# Designing a nanobody against a Roseimicrobium thioredoxin

This site on a thioredoxin from Roseimicrobium poses a mixed chemical problem. Helices present nonpolar and aromatic side chains, while neighboring loops offer backbone groups that need well-aimed hydrogen bond partners. Acidic and basic residues lie nearby, so a binder must fit the surface in both shape and charge.

Target sequence: MITITDANFEAEVSDSSLPVIVDVWGDHCGSCRAMEPVLKQIATEREGQLKLCKLNLYDAPATGLRFNIRALPTFLFFKEGELVGRHSGTISKDGLLRVGGLL

Starting nanobody: QVQLVESGGGSVQAGGSLRLSCAASGTISSFEFMGWFRQAPGKEREGVAALRVSTGSTYYADSVKGRFTVSLDNAKNTVYLQMNSLKPEDTALYYCAAMEKYFSDGDFRVLYSYWGQGTQVTVSA

Structure prediction before any mutation:
């Protein structure tokens, strides 16, 4: 999974030729940690089909404002550089893919 | 319990300026961010600007970048929003909000948990 900051968001997300899932997380977030195995499983199963990124909100406040992030974890779904879906909170693997139109 | 109180709202014509204030009733040293949100009638509340309390670094939504400035007066525990070149689409109820530095683990985390009552800004064409 690729680490996103305010500095590299455009290159890694906006310019991606693949659909992108951005995991917006933060320190001391148990539900954020609980989703890590789910994201690892998706990364393995969808290698070459999806780009998975992680963004620590505390290290990327401008991006947090840009996408109006109000809760953690939040998952953002991008296609062709456009936000096409989002979900806040824990969710199953299939549920997450369904939100992104990737199931 | 820190309370946030906004002031400085009002009516102006397009192109005008307003300065909003947000006074905190106690220490702000426990906050990571303080900032401003707004909600226009029939729309979702959206982030406008934020300031990291420890460094003074500022962050802005694209729609206000270059026109609005957020700042902090540590001596007064007061955050300001200077709004220049106002447009009718800036009309909204403006809220001051704060995010704690550290949180206990949980299943779901709300980031901004301190909010003021709001101050109205109206920009006429």
């Amino acid at each position: 999974m690729i680490t996103i900051t305010d500095a590299n968001f455009e290159a890694e997300v906006s310019d991606s030729s693949l659909p992108v899932i951005v995991d917006v997380w933060g320190d001391h977030c148990g539900s954020c940690r609980a989703m890590e195995p789910v994201l690892k499983q998706i990364a393995t199963e969808r290698e070459g089909q999806l780009k998975l990124c992680k963004l620590n909100l505390y290290d990327a406040p401008a991006t947090g404002l840009r996408f109006n992030i109000r809760a953690l974890p939040t998952f953002l779904f991008f296609k062709e550089g456009e936000l096409v879906g989002r979900h806040s909170g824990t969710i199953s693997k299939d549920g997450l893919l369904r939100v992104g139109g990737l199931l | 319990q820190v309370q946030l109180v906004e002031s400085g709202g009002g009516s102006v014509q397009a192109g005008g300026s307003l300065r909003l204030s947000c006074a905190a009733s106690g220490t702000i040293s426990s906050f990571e961010f303080m900032g401003w949100f707004r909600q226009a009638p029939g729309k979702e509340r959206e982030g406008v600007a934020a300031l990291r309390v420890s460094t003074g670094s500022t962050y802005y939504a694209d729609s206000v970048k270059g026109r609005f400035t957020v700042s902090l007066d540590n001596a007064k525990n007061t955050v300001y929003l200077q709004m220049n070149s106002l447009k009718p689409e800036d009309t909204a109820l403006y809220y001051c909000a704060a995010m704690e530095k550290y949180f206990s683990d949980g299943d779901f985390r709300v980031l901004y948990s301190y909010w003021g009552q709001g101050t109205q800004v109206t920009v006429s064409a």

All structures here are modelled, and every effect on binding is a computed judgment of the interface rather than a measurement. Numbering is sequential along each chain, without an antibody numbering scheme.

At the start, the binder's CDR1 and CDR2 loops cover target Y58, P61, A62 and L65, its framework meets target N68, and CDR3 reaches target G30 to R33 and I69 to L72. Each candidate adds mutations to the reference, meaning the best design so far. Mutated positions always belong to the binder.

## Candidate 1

With Y to R at position 59 and D to N at position 105, where does binding stand relative to the reference?

Prediction: far behind. In the reference, binder Y59 rests against target P61 and A62, and binder D105 forms a salt bridge with target R33. The candidate gives up both the ring and the acid, and no reliable placement on the target emerges. Either mutation could be responsible.

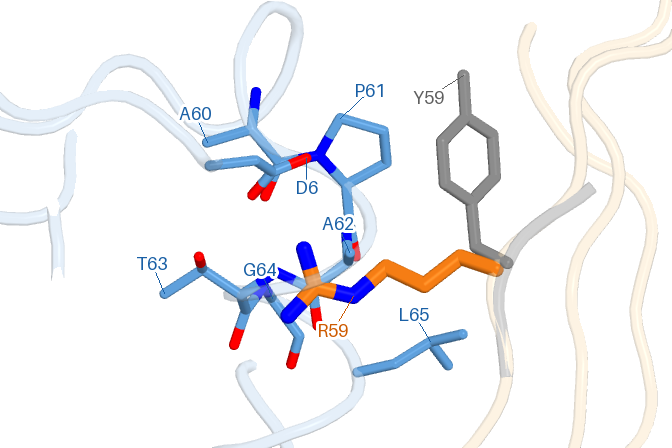
Y to R at position 59, overlaid on the earlier pose near target P61, A62 and L65, with the old side chain gray, the new one orange and target residues blue. The close-ups each come from a single predicted structure, whose polar contacts are dashed; the discussion ignores those that don't recur across predictions.

## Candidate 2

Is D to H at position 107, with L to D at position 111, enhancing, neutral or detrimental?

Prediction: strongly detrimental. Binder D107 normally bonds through its backbone to target S31. Binder L111 nestles among target L57, I69, R70, A71 and L72 and shares a backbone hydrogen bond with R70. The candidate finds no dependable binding position, plausibly because an acid is costly to bury in that largely nonpolar pocket.

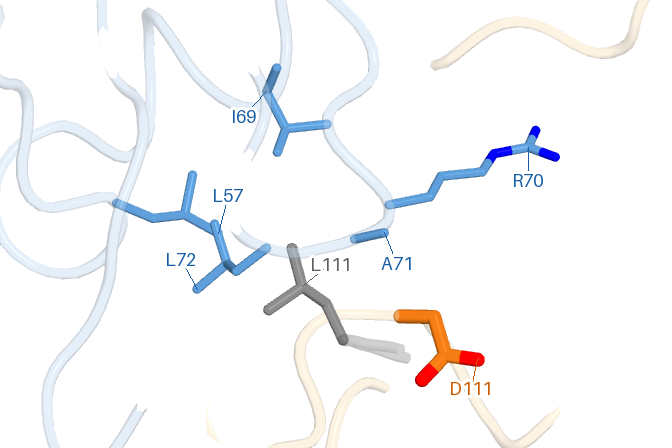
L to D at position 111, beside target L57 and I69 to L72.

## Candidate 3

Do R to N at position 52 and L to F at position 111 compromise binding?

Prediction: yes, severely. How this candidate sits on the target is left uncertain. Asparagine may be too short to keep binder R52's hydrogen bond to the target Y58 backbone, and a rigid ring may not fit where L111 does. The two effects cannot be separated.

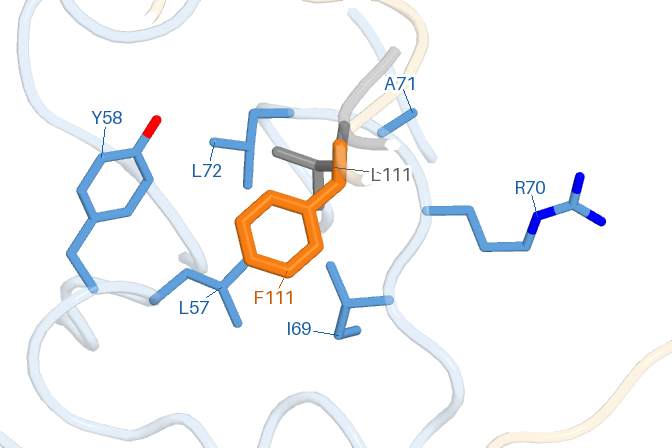
L to F at position 111, beside target L57, Y58 and I69 to L72.

## Candidate 4

How does the binder fare with S to T at position 104 and D to G at position 105?

Prediction: about equally well. Neither residue at 104 holds a lasting contact. Glycine at 105 gives up the contact with target G30 and the salt bridge to target R33, and binder G47 loses its backbone bond to target N68. The salt bridge appears dispensable, perhaps because water competes well for exposed charges.

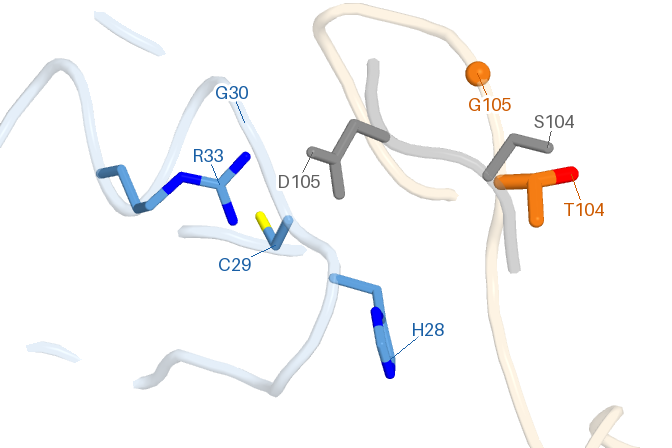
S to T at position 104 and D to G at position 105, near target H28 to G30 and R33.

## Candidate 5

Where does Y to D at position 59 leave the binder?

Prediction: behind the reference. Aspartate still touches target P61 and A62, but it sits close to the like charge of target D6. A flat aromatic ring suits proline and alanine, so poorer nonpolar coverage probably explains the loss, with repulsion adding to it.

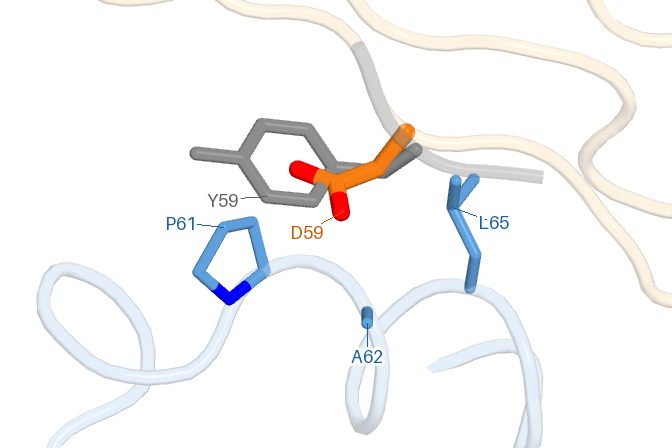
Y to D at position 59, near target P61, A62 and L65.

## Candidate 6

How should F to I at position 103, with V to Q at position 110, be classified?

Prediction: neutral. Binder residue 103 grazes target H28 and Y58 before and after, and now also L72. Residue 110 stays in faint contact with target R70 but leaves A71. Binder Y102 gains a contact with target H28. Contacts as light as those at 103 and 110 seem to leave room for other side chains.

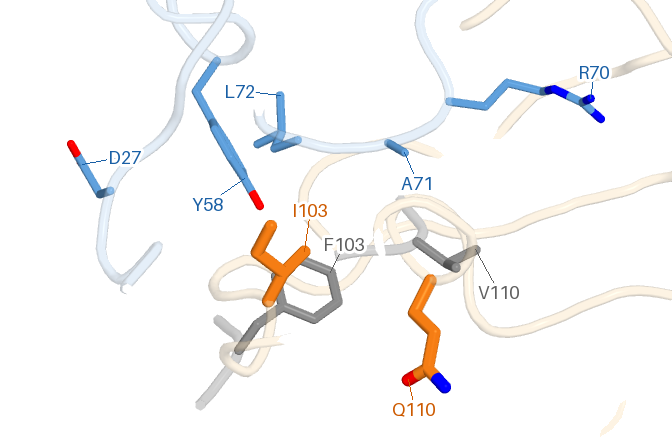
F to I at position 103 and V to Q at position 110, with target D27, Y58 and R70 to L72.

## Candidate 7

Do D to L at position 105 and G to E at position 106 weaken binding?

Prediction: no, the candidate roughly matches the reference. Leucine cannot pair with target R33 and only brushes target H28 and G30. Glutamate skims target S31, without the backbone hydrogen bond that glycine makes. This stretch of CDR3 seems to contribute little.

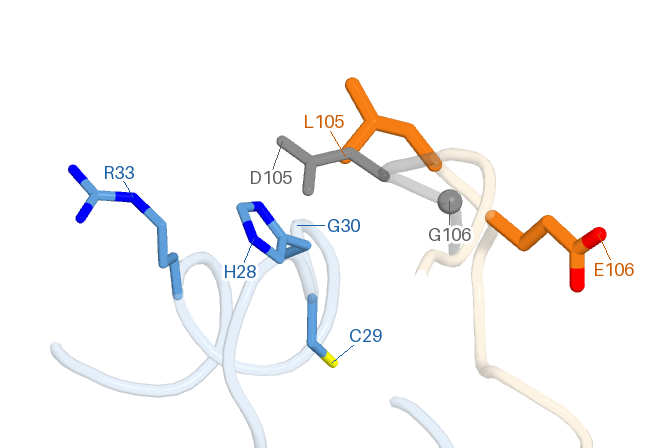
D to L at position 105 and G to E at position 106, near target H28 to G30 and R33.

## Candidate 8

How does D to H at position 107 fare on its own?

Prediction: about the same as the reference. The hydrogen bond to target S31 survives, as it uses the binder's backbone. Binder Y102 picks up target H28, while binder G47 lets go of target N68. Since histidine is tolerated, the large loss in candidate 2 points to the aspartate at 111.

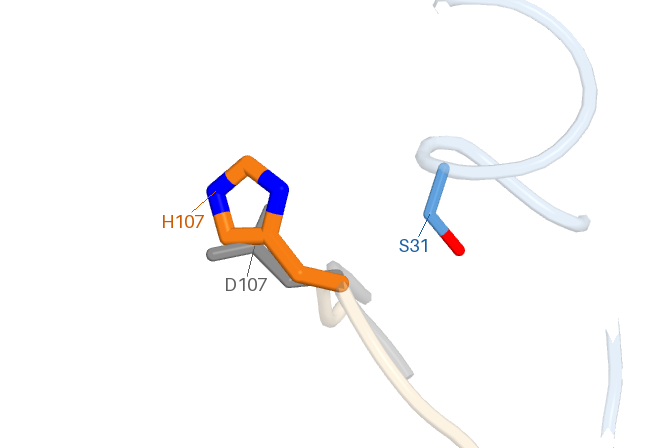
D to H at position 107, beside target S31.

## Candidate 9

Where do D to F at position 105 and G to N at position 106 place the binder?

Prediction: roughly level with the reference. Phenylalanine keeps the contact with target G30 without the salt bridge, and asparagine drops the bond to target S31. With glycine, leucine and phenylalanine all accepted at 105, the arginine at 59 becomes the likelier cause of the loss in candidate 1.

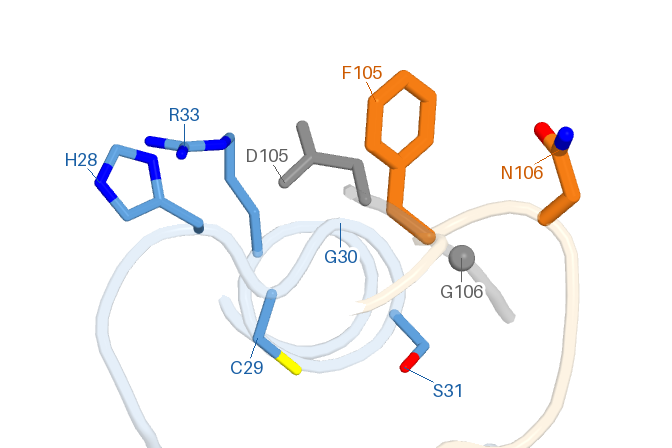
D to F at position 105 and G to N at position 106, near target H28 to S31 and R33.

## Candidate 10

What is the effect of Y to S at position 102 with F to M at position 103?

Prediction: enhancing, so this becomes the reference. Binder Y102 has no persistent contact, whereas serine hydrogen bonds to the target D27 backbone and lies against target Y58. Methionine at 103 only grazes target H28, losing phenylalanine's light touch on Y58. A small hydroxyl side chain may let the loop settle closer, though neither mutation is tested alone.

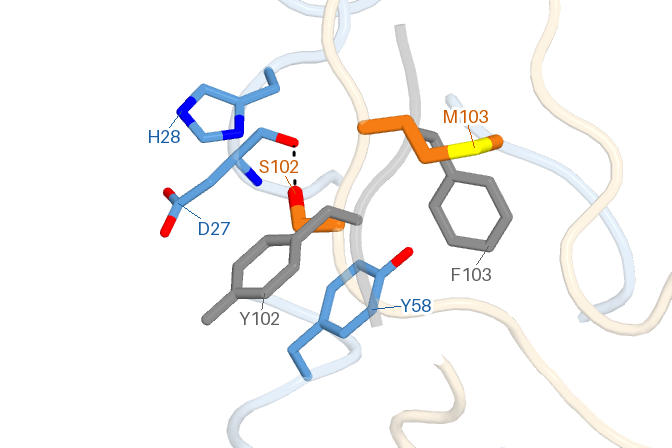
Y to S at position 102 and F to M at position 103, near target D27, H28 and Y58.

## Candidate 11

Is binding compromised by F to Y at position 33 and L to G at position 111?

Prediction: yes, greatly. Tyrosine stays against target P61 and trades packing with target Y58 for a bond to its backbone. Glycine leaves the leucine's pocket unfilled and loses the backbone bond to target R70. Binder R109 also loses its bonds to target D27, H28 and L72. New contacts from binder D107 and V110 do not compensate, and the empty pocket is the likeliest cause.

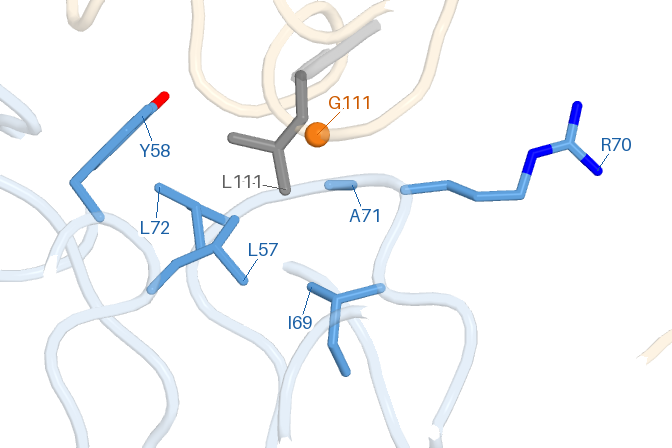
L to G at position 111, beside target L57, Y58 and I69 to L72.

## Candidate 12

How does the binder fare with A to V at position 50 and R to K at position 109?

Prediction: better, and both mutations carry forward. Valine, like alanine, meets target L65 and offers it more nonpolar surface. Lysine keeps arginine's contacts with target H28 and L72, including their hydrogen bonds, drops the bond to target D27 and adds contact with target C29. Either change might give a closer fit.

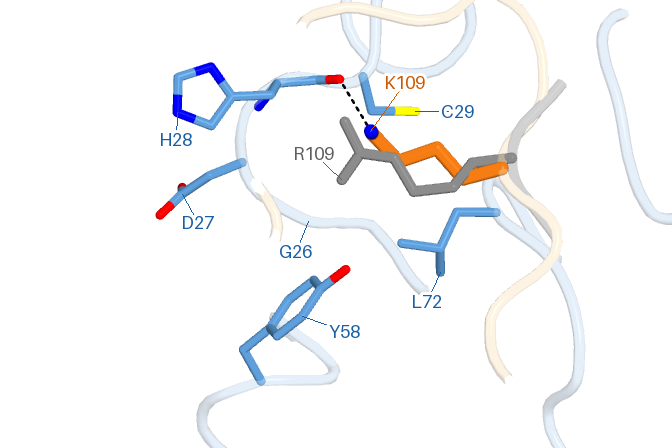
R to K at position 109, near target D27 to C29 and L72.

## Candidate 13

With S to G at position 102 and L to F at position 111, where does the candidate stand?

Prediction: far behind the reference. Glycine exchanges serine's bonds to target D27 and H28 for a backbone bond to target Y58. Phenylalanine keeps target L57 and L72 and the bond to R70, but no longer fits against I69 or A71. Binder D105 also loses target H28 and R33. Both mutations may matter, yet the echo of candidate 3 suggests that the pocket needs leucine's shape as well as its hydrophobicity.

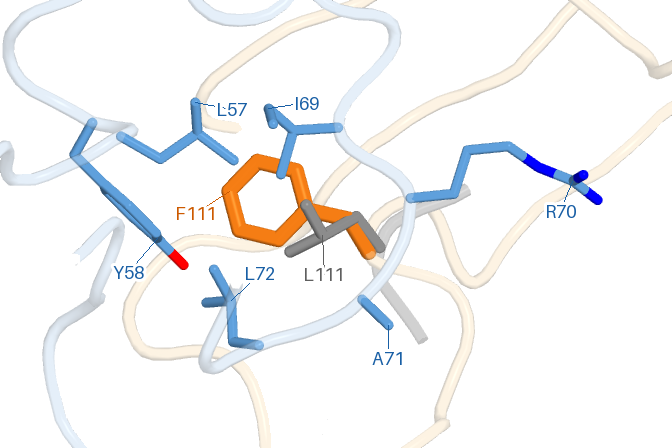
L to F at position 111, among target L57, Y58 and I69 to L72.

## Candidate 14

Is F to L at position 33, with L to E at position 111, enhancing, neutral or detrimental?

Prediction: highly detrimental. Leucine at 33 keeps target Y58 but loses P61, and glutamate makes no lasting contact. The binder shifts: its R45 releases target N68, and its R52 leaves the target Y58 backbone for a salt bridge with target D27. As in candidate 2, the pocket seems unable to accommodate an acid.

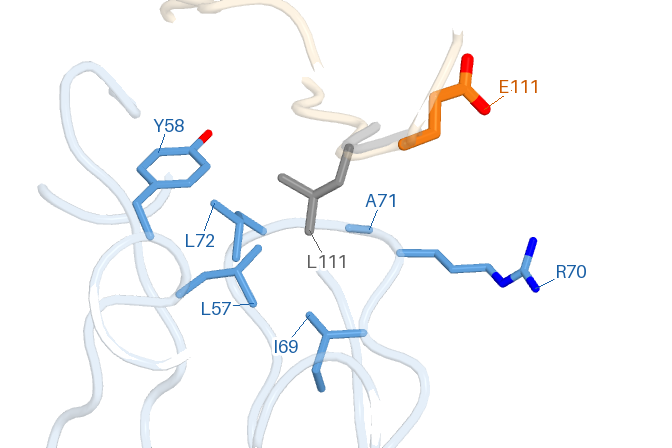
L to E at position 111, with target L57, Y58 and I69 to L72.

## Candidate 15

Do F to V at position 33 and Y to M at position 59 compromise binding?

Prediction: yes, sharply. In the reference, both binder rings press against target P61, with F33 also covering target Y58 and Y59 covering target A62. Without them no trustworthy arrangement appears. Both replacements are nonpolar, which suggests that aromatic shape matters at one or both positions.

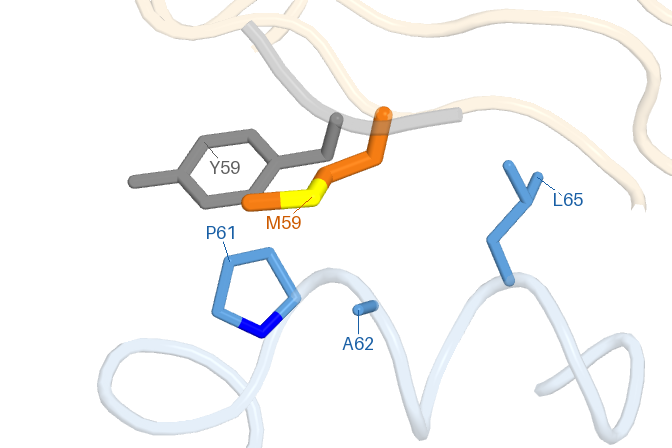
Y to M at position 59, near target P61, A62 and L65.

## Candidate 16

How does V to D at position 110 fare?

Prediction: better, making it the new reference. Valine lightly touches target R70 and A71, and aspartate only R70. Meanwhile, binder F108 gains contact with target H28 and C29 and a backbone bond to target L72, as binder G106 and D107 release their backbone bonds to target H28, G30 and S31. The gain may come from this loop rearrangement or from attraction to R70, although no salt bridge appears.

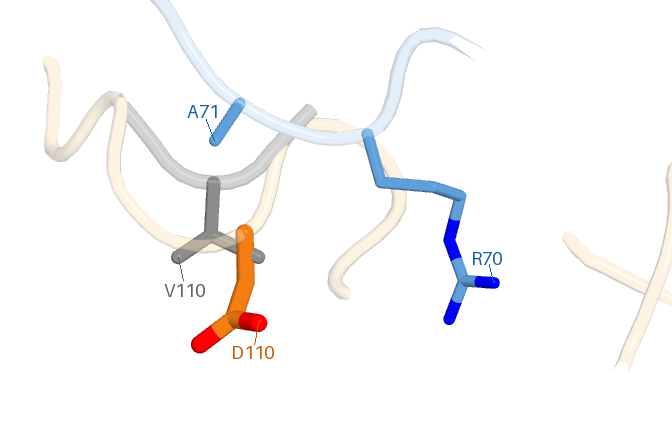
V to D at position 110, near target R70 and A71.

## Candidate 17

Where do F to L at position 33 and F to S at position 108 leave the binder?

Prediction: behind the reference. Leucine preserves the contact with target P61. Serine merely skims target A71 and L72, giving up phenylalanine's packing with target H28, C29 and L72 and its backbone bond to L72. The contacts point toward 108, but the lost ring at 33 may contribute.

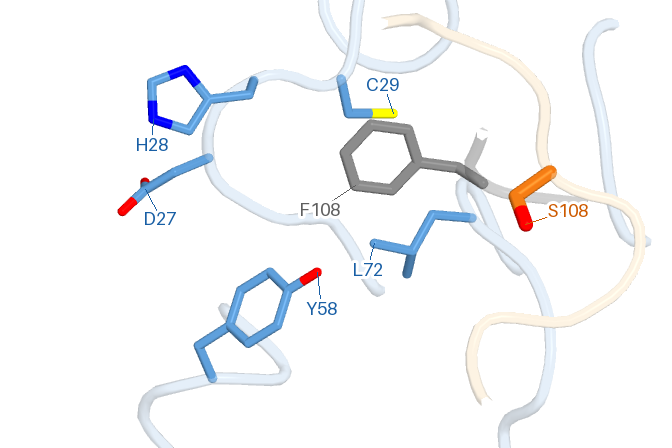
F to S at position 108, near target H28, C29 and L72.

## The resulting design

The best design overall is candidate 16. It carries A to V at position 50, Y to S at 102, F to M at 103, R to K at 109 and V to D at 110. It is predicted to bind far better than the start, with a confidently modelled interface.

Final sequence: QVQLVESGGGSVQAGGSLRLSCAASGTISSFEFMGWFRQAPGKEREGVAVLRVSTGSTYYADSVKGRFTVSLDNAKNTVYLQMNSLKPEDTALYYCAAMEKSMSDGDFKDLYSYWGQGTQVTVSA

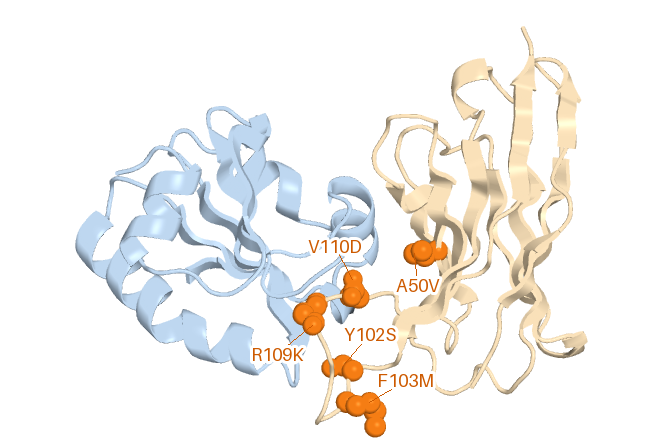
The final complex, with the target pale blue, the binder pale orange and side chains that differ from the start as orange spheres.

## What this target wants

Above all, the predictions favor leucine at binder position 111, filling the pocket of target L57 and I69 to L72 and bonding to the R70 backbone. They favor aromatic rings at binder 33 and 59 around target P61, and at 108 against target H28, C29 and L72. Binder R52 and S102 supply hydrogen bonds to the backbones of target Y58 and D27. Much of this evidence comes from paired mutations.

Aspartate is favored at binder 110, beside target R70, while valine at 50 and lysine at 109 are supported only as a pair. Binder positions 103 to 107 appear tolerant, and the salt bridge to target R33 looks optional.

The predictions argue against an acid, glycine or phenylalanine at binder 111, against a charge at 59, and against replacing the interface's aromatic rings with smaller side chains.